# Side-chain replacements in a minibinder against a bacterial nucleotidyltransferase domain

The target was a bacterial protein containing a polymerase beta nucleotidyltransferase domain.

Target sequence: MTCKLSINEKNMIKKRIKDILSSEEEVQKIVVFGSFLESDMPNDIDIAVFQNSSNDYLPLSMKYRRLLRGLLPTIPYDIVPIHFYAKGSFLEHIKTGDIIFER

Starting 77-residue minibinder: SPDETEEERERRLIKRLNHSLRVLDEIRVALEAKGSPLVAEVEAFLIAVIERGYERNPDNPPATLSFLRRVLARVEQ

Modelled complex:
Amino acid sequence: MTCKLSINEKNMIKKRIKDILSSEEEVQKIVVFGSFLESDMPNDIDIAVFQNSSNDYLPLSMKYRRLLRGLLPTIPYDIVPIHFYAKGSFLEHIKTGDIIFER
Amino acid sequence: SPDETEEERERRLIKRLNHSLRVLDEIRVALEAKGSPLVAEVEAFLIAVIERGYERNPDNPPATLSFLRRVLARVEQ
Repeated sequence: MTCKLSINEKNMIKKRIKDILSSEEEVQKIVVFGSFLESDMPNDIDIAVFQNSSNDYLPLSMKYRRLLRGLLPTIPYDIVPIHFYAKGSFLEHIKTGDIIFER
Repeated sequence: SPDETEEERERRLIKRLNHSLRVLDEIRVALEAKGSPLVAEVEAFLIAVIERGYERNPDNPPATLSFLRRVLARVEQ
């Protein structure tokens, strides 16, 4: 069962995401949210990356995707860079997630 | 959908955008594997294609995604 993730596997994945992305200077907070938290067979991993750079959204998304390449060969990453002052109703959903890193 | 909340719409758009970015990353990997000298230039061009496609019609990701998949197929030949 390559799609089923134990609690230990999930914790290892979260630690790796934290270690890799927190090394980037602009990253302020990382939140894992969505089905990864509630299902032992999640379809993807949703990662909100709160950051304070002046870089555009799509290049940042590609940067973080490259840094995480190969970590989860069985499920895709959904990476959402969020600027410090960002607004939107979707941010309410992210607030219920698991904060895996915060400066 | 006329019954969709703004939060549901934003989440759907984010999921569609991430799908296009996953295909773009596959294109980059394929170009790197072939030793292409144009990896960064192709990526920058395709980022602009994604950006324009989603700005023009946020609800029309199938056209952008279909284009990216055709590019990937050509690179993998």

The target's site combined hydrophobic residues (Leu58, Met62, Val80, Phe90), an acidic cluster (Asp44, Asp46, Asp78) and a basic helical patch (Arg65, Arg66, Arg69). The binder covered it with its first two helices.

All structures and outcomes here were computed, and none came from an experiment. Each candidate was made from, and compared with, the best design so far, called the template.

## Arg22 to Tyr and Asp25 to Gln

In binder helix 1, Arg22 touched target Pro76 and formed a salt bridge with Asp78, while Asp25 lay against target Arg65 and paired with Arg69. The modelled interface deteriorated. The binder sat differently, with Tyr22 against target Met1 and Cys3, and Gln25 against Cys3. The lost charge pairs may have helped set its orientation.

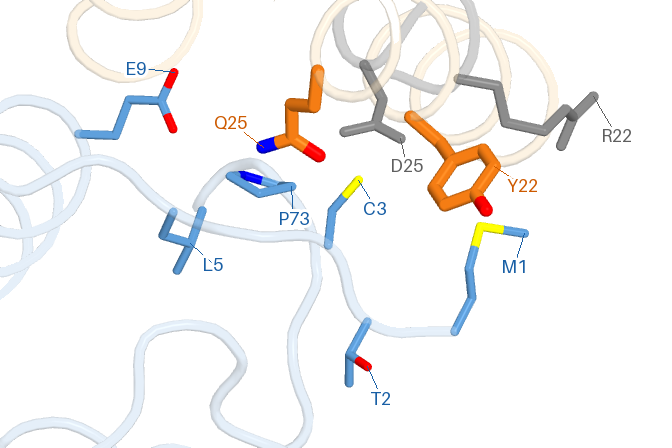
Arg22 to Tyr and Asp25 to Gln (old side chains gray, new orange), with the old binder laid onto the new pose near target Met1, Thr2, Cys3, Leu5, Glu9 and Pro73 (blue). In every panel, a dashed line is a polar contact in that particular model; only those that persist from model to model count as bonds in the text.

## Val29 to Ala

Val29, further along binder helix 1, rested against target Arg69. This candidate was expected to be a stronger binder and became the template. Alanine kept the contact, while target Arg69 lost both its unfavorable closeness to binder Arg28 and its salt bridge with binder Glu32. A smaller neighbor may have let the target arginine settle more comfortably, and alanine generally suits helices better than valine.

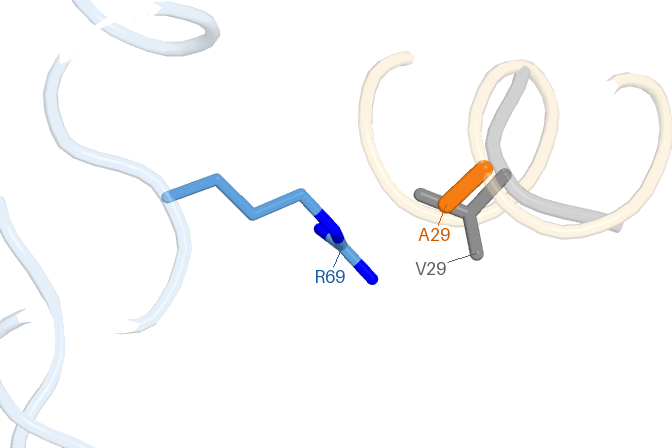
Val29 to Ala beside target Arg69.

## Lys15 to Arg and Glu43 to Gln

Binder Lys15, in helix 1, bridged target Asp44, Asp46 and Asp78; Glu43, in helix 2, grazed target Met62. The modelled interface deteriorated sharply. Gln43 lay against Met62, but Arg15 held no lasting contact. Lysine's compact charged tip probably fitted the acidic cluster better, although neither replacement was tested alone.

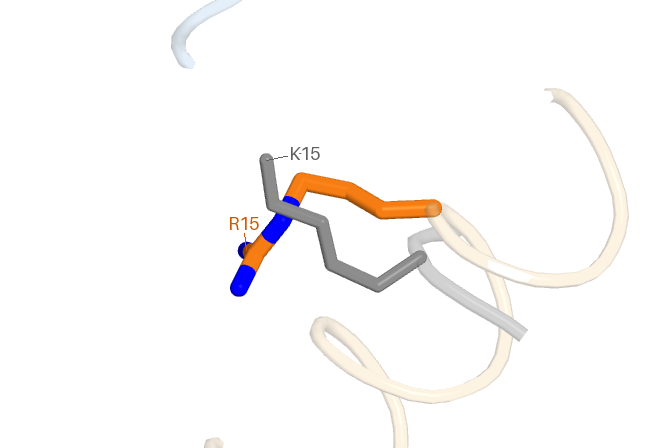
Lys15 to Arg, with the old binder laid onto the new pose and no target residue close enough to draw.

## Glu10 to Leu and Ile50 to Gly

Glu10, in binder helix 1, hydrogen-bonded to target Ser89 and the Phe90 backbone. Ile50, in helix 2, touched target Leu58. A much weaker binder was predicted, and it could not be placed reliably. Leucine's side chain cannot make those hydrogen bonds, and glycine removes packing and loosens helices, so either could have been responsible.

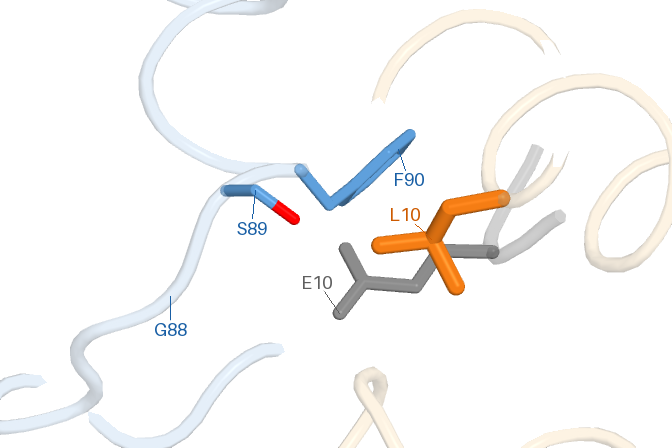
Glu10 to Leu near target Gly88, Ser89 and Phe90.

## Asp25 to Val and Glu26 to Asp

Binder Asp25 touched target Arg65 and paired with Arg69, which neighboring binder Glu26 only brushed. The pair of replacements caused a large deterioration in the modelled interface, leaving the binder's position uncertain. Removing an acid from the basic patch was a plausible cause, as was introducing two poor helix formers.

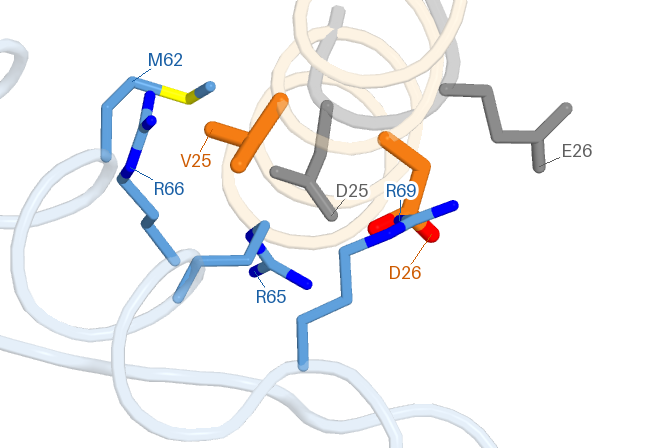
Asp25 to Val and Glu26 to Asp, laid onto the earlier pose near target Met62, Arg65, Arg66 and Arg69.

## Ile14 to Phe

Ile14, in binder helix 1, sat against target Val80 and Phe90. The candidate was expected to bind more weakly. The ring kept those partners and also reached target Phe33, Asp46 and Asp78. It may have crowded the acidic cluster, offsetting the broader contact.

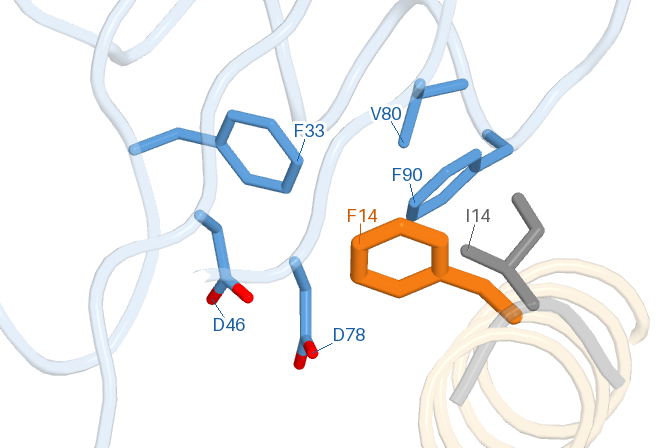
Ile14 to Phe among target Phe33, Asp46, Asp78, Val80 and Phe90.

## Pro61 to Gly

Pro61 lay in a binder loop, without persistent target contact. The modelled interface deteriorated greatly. Glycine made no lasting contact either, but binder Glu7 lost its packing against target Ser89, and Glu10 its hold on target Phe90. A more flexible loop may have disturbed helix 1 indirectly.

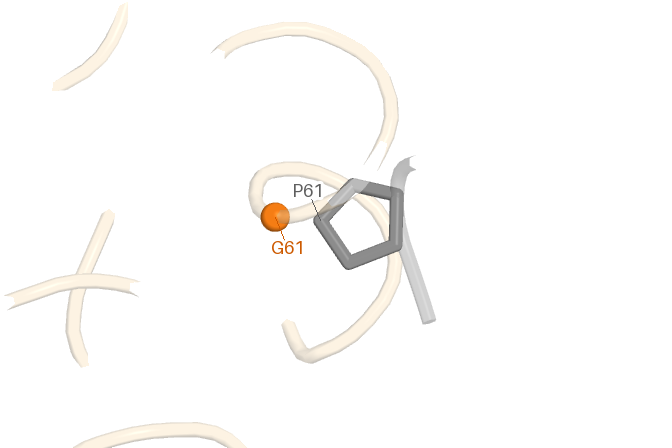
Pro61 to Gly, with the old binder laid onto the new pose and no target residue within drawing range.

## Glu7 to Gln and Asp25 to Ile

Binder Glu7, early in helix 1, touched target Ser89 and Phe90, with a backbone hydrogen bond to the serine. Asp25 met target Arg65 and Arg69. This candidate was expected to be a far weaker binder, and no dependable pose emerged. Loss of the Asp25 salt bridge was again a suspect, though a second replacement again prevented attribution.

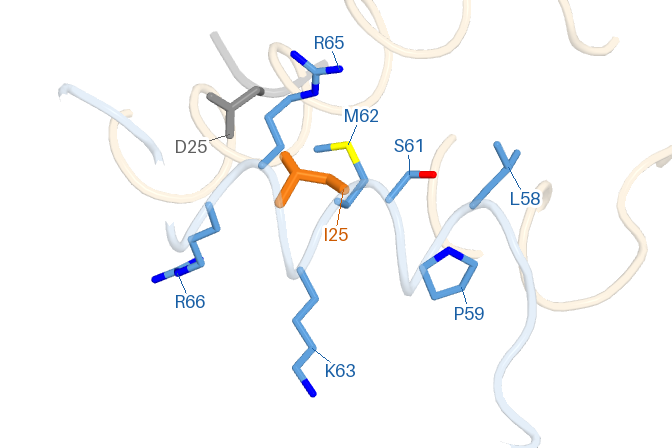
Asp25 to Ile, laid onto the earlier pose near target Leu58, Met62, Arg65 and Arg66.

## Ile50 to Val

Binder Ile50 leaned on target Leu58. The modelled interface was essentially unchanged, so the template stayed. Valine still reached Leu58, suggesting that a slightly shorter hydrophobic side chain sufficed.

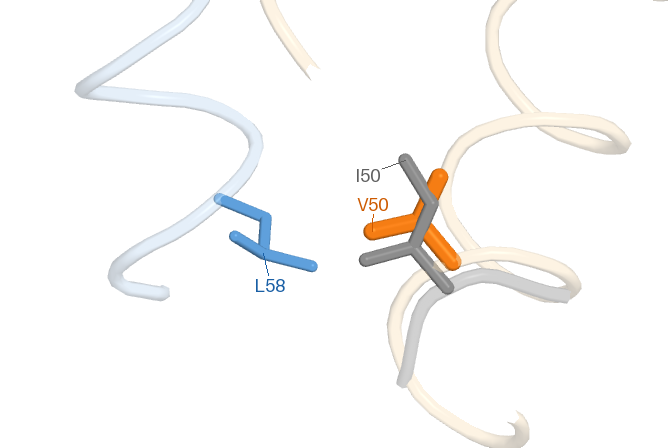
Ile50 to Val beside target Leu58.

## Glu7 to Asp

Binder Glu7 contacted target Ser89 and Phe90. Predicted binding stayed about level, and the replacement was not kept. Asp7 touched Ser89 and hydrogen-bonded to the Phe90 backbone, while binder Glu10 lost its bond there, possibly an even trade.

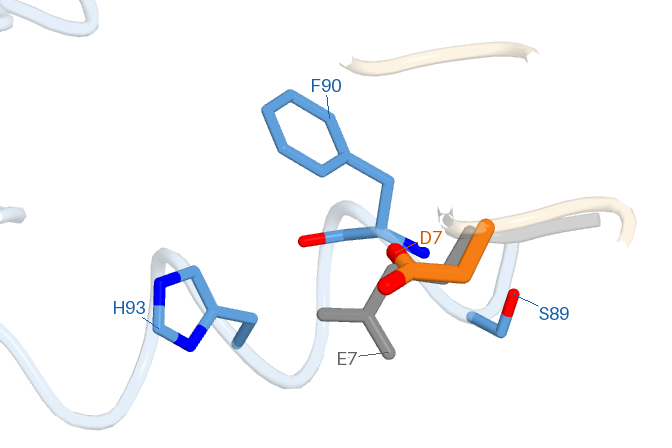
Glu7 to Asp near target Ser89, Phe90 and His93.

## Arg28 to Glu and Glu43 to Arg

Arg28, in binder helix 1, pressed against the similarly charged target Arg66, while Glu43 skimmed target Met62. The modelled interface improved, and this candidate became the template. Glu28 formed a salt bridge with target Arg69, and binder Glu32 regained its own. Arg43 now lay against target Arg66, like charge beside like. The acid at position 28 therefore seemed the likelier benefit, but the two effects were not separated.

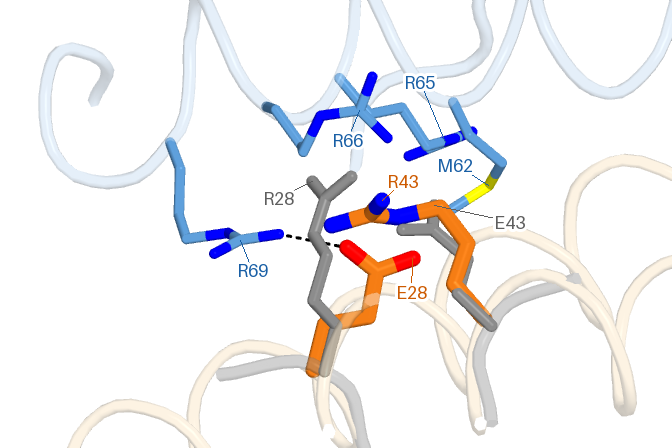
Arg28 to Glu and Glu43 to Arg facing target Met62, Arg65, Arg66 and Arg69.

## Asn18 to Lys and Val39 to Ala

Asn18, midway along binder helix 1, touched target Asp78 and hydrogen-bonded to Arg65 and the Ile79 backbone. Val39, in helix 2, had no regular target partner. The prediction was for a weaker binder. Lys18 paired with target Asp46, but the hydrogen bonds disappeared and binder Lys15 lost its bridges to target Asp44 and Asp46. The lysines may have competed, although Ala39 could also have contributed.

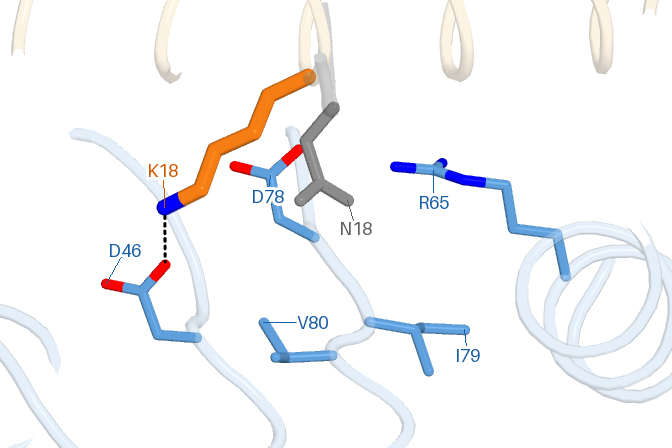
Asn18 to Lys among target Asp46, Arg65, Asp78, Ile79 and Val80.

## Glu28 to Trp

Binder Glu28 was paired with target Arg69. With tryptophan, the modelled interface deteriorated severely. The ring lay on target Met62, the salt bridge vanished, and binder Leu21 lost contact with target Arg65. Lost charge and added bulk probably both mattered.

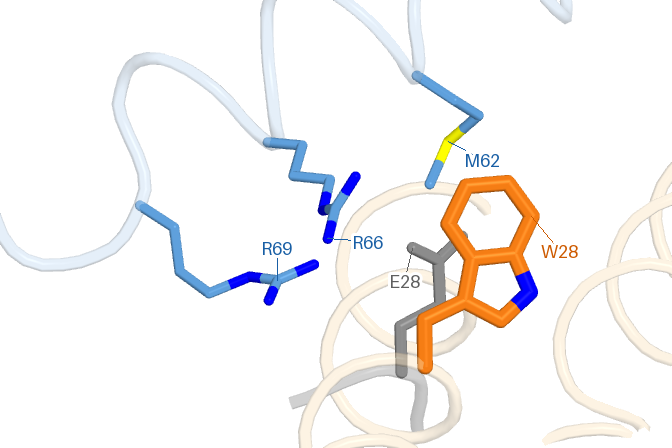
Glu28 to Trp near target Met62, Arg66 and Arg69.

## Binder Arg69 to Glu

The binder's own Arg69, in helix 3, had no sustained target contact. Reversing its charge made little difference to predicted binding, and the template was retained. Glutamate also stayed clear of the target, which likely explained the tolerance.

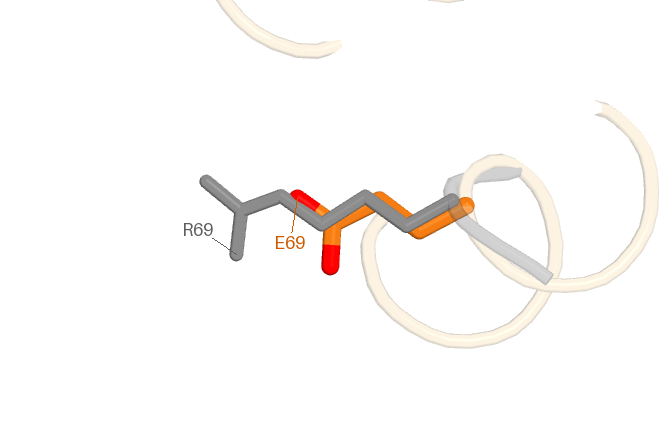
Binder Arg69 to Glu, with no target residue near enough to show.

## Ile50 to Val on the updated template

Binder Ile50 still touched target Leu58. The modelled interface held steady, and isoleucine was kept. Valine preserved the contact as before, so the extra carbon appeared dispensable.

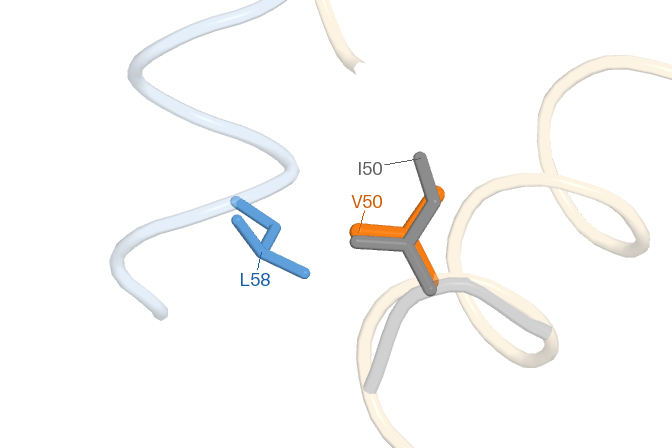
Ile50 to Val next to target Leu58.

## Ile14 to Phe and Tyr54 to Met

Binder Ile14 contacted target Val80 and Phe90; Tyr54, in helix 2, had no stable target partner. The candidate was expected to bind about as well as the template and was not adopted. Phe14 added target Phe33 and Asp78, and Met54 grazed target Leu58. This time the ring missed target Asp46, perhaps easing crowding, but either Met54 or the changed template could have made the difference.

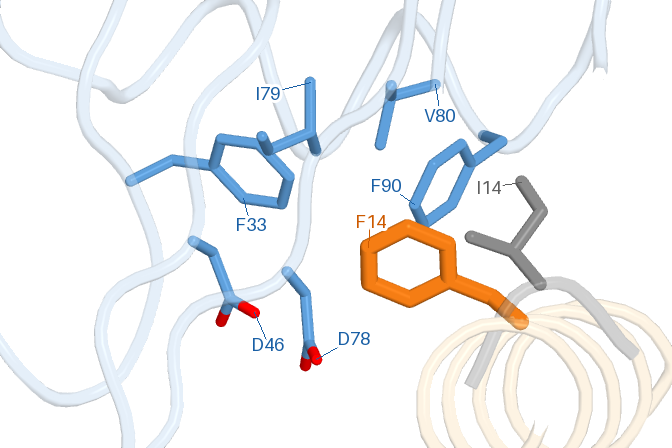
Ile14 to Phe near target Phe33, Asp46, Asp78, Ile79, Val80 and Phe90.

## Leu21 to Tyr

Leu21, in binder helix 1, nestled among target Leu58, Met62 and Arg65. Predicted binding weakened drastically, with no trustworthy placement on the target. Tyrosine was probably too large for this central position.

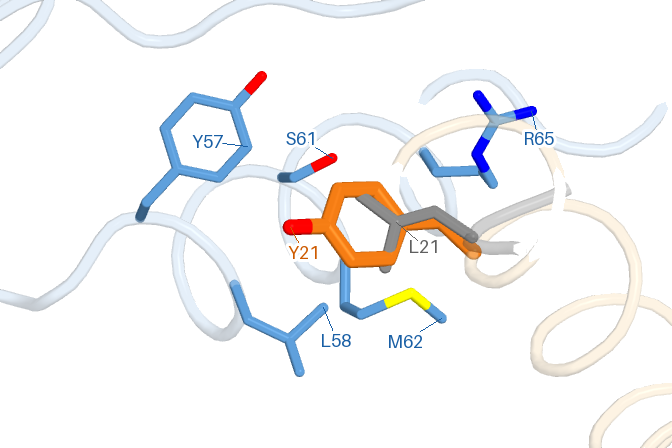
Leu21 to Tyr among target Tyr57, Leu58, Ser61, Met62 and Arg65.

## The final design: Arg28 to Glu, Val29 to Ala and Glu43 to Arg

The best design carried these three replacements. Its interface was confidently modelled, and it was expected to be a stronger binder than the starting design.

Final sequence: SPDETEEERERRLIKRLNHSLRVLDEIEAALEAKGSPLVAEVRAFLIAVIERGYERNPDNPPATLSFLRRVLARVEQ

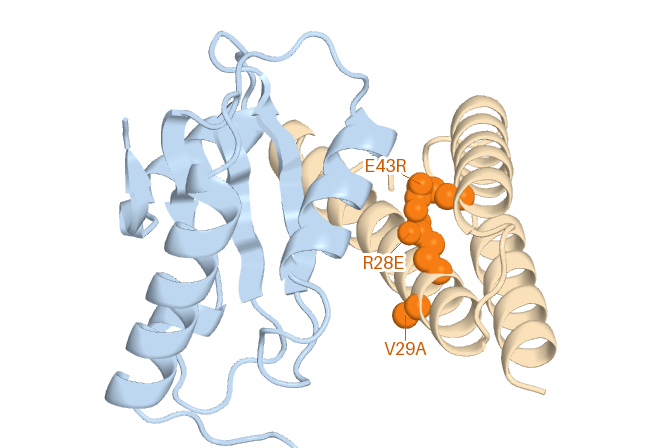
The final complex, with the target pale blue, the binder pale orange and side chains that differ from the start as orange spheres.

## What this target wanted from a binder

The predictions favored an interface carried mainly by binder helix 1. Aliphatic side chains suited its center: Ile14 against target Val80 and Phe90, and Leu21 against target Leu58 and Met62. On helix 2, either isoleucine or valine at position 50 served target Leu58.

Around these, the favored design matched the target's polar groups. Binder Glu10 hydrogen-bonded to target Ser89 and Phe90, and position 7 accepted either acid. Binder Lys15 and Arg22 faced the acidic cluster, while Asn18 bonded to target Arg65 and Ile79. Acids at binder positions 25, 28 and 32 met target Arg69, beside a small alanine at 29. Much of the evidence for the polar positions came from paired replacements, leaving individual contributions uncertain.

The predictions argued against aromatic bulk at binder positions 21 and 28, and phenylalanine at 14 was neutral at best. They also disfavored candidates that removed Glu10 or Asp25, exchanged Lys15 for arginine, or put lysine at 18. Even away from the interface, they favored keeping the binder's loop Pro61 over glycine.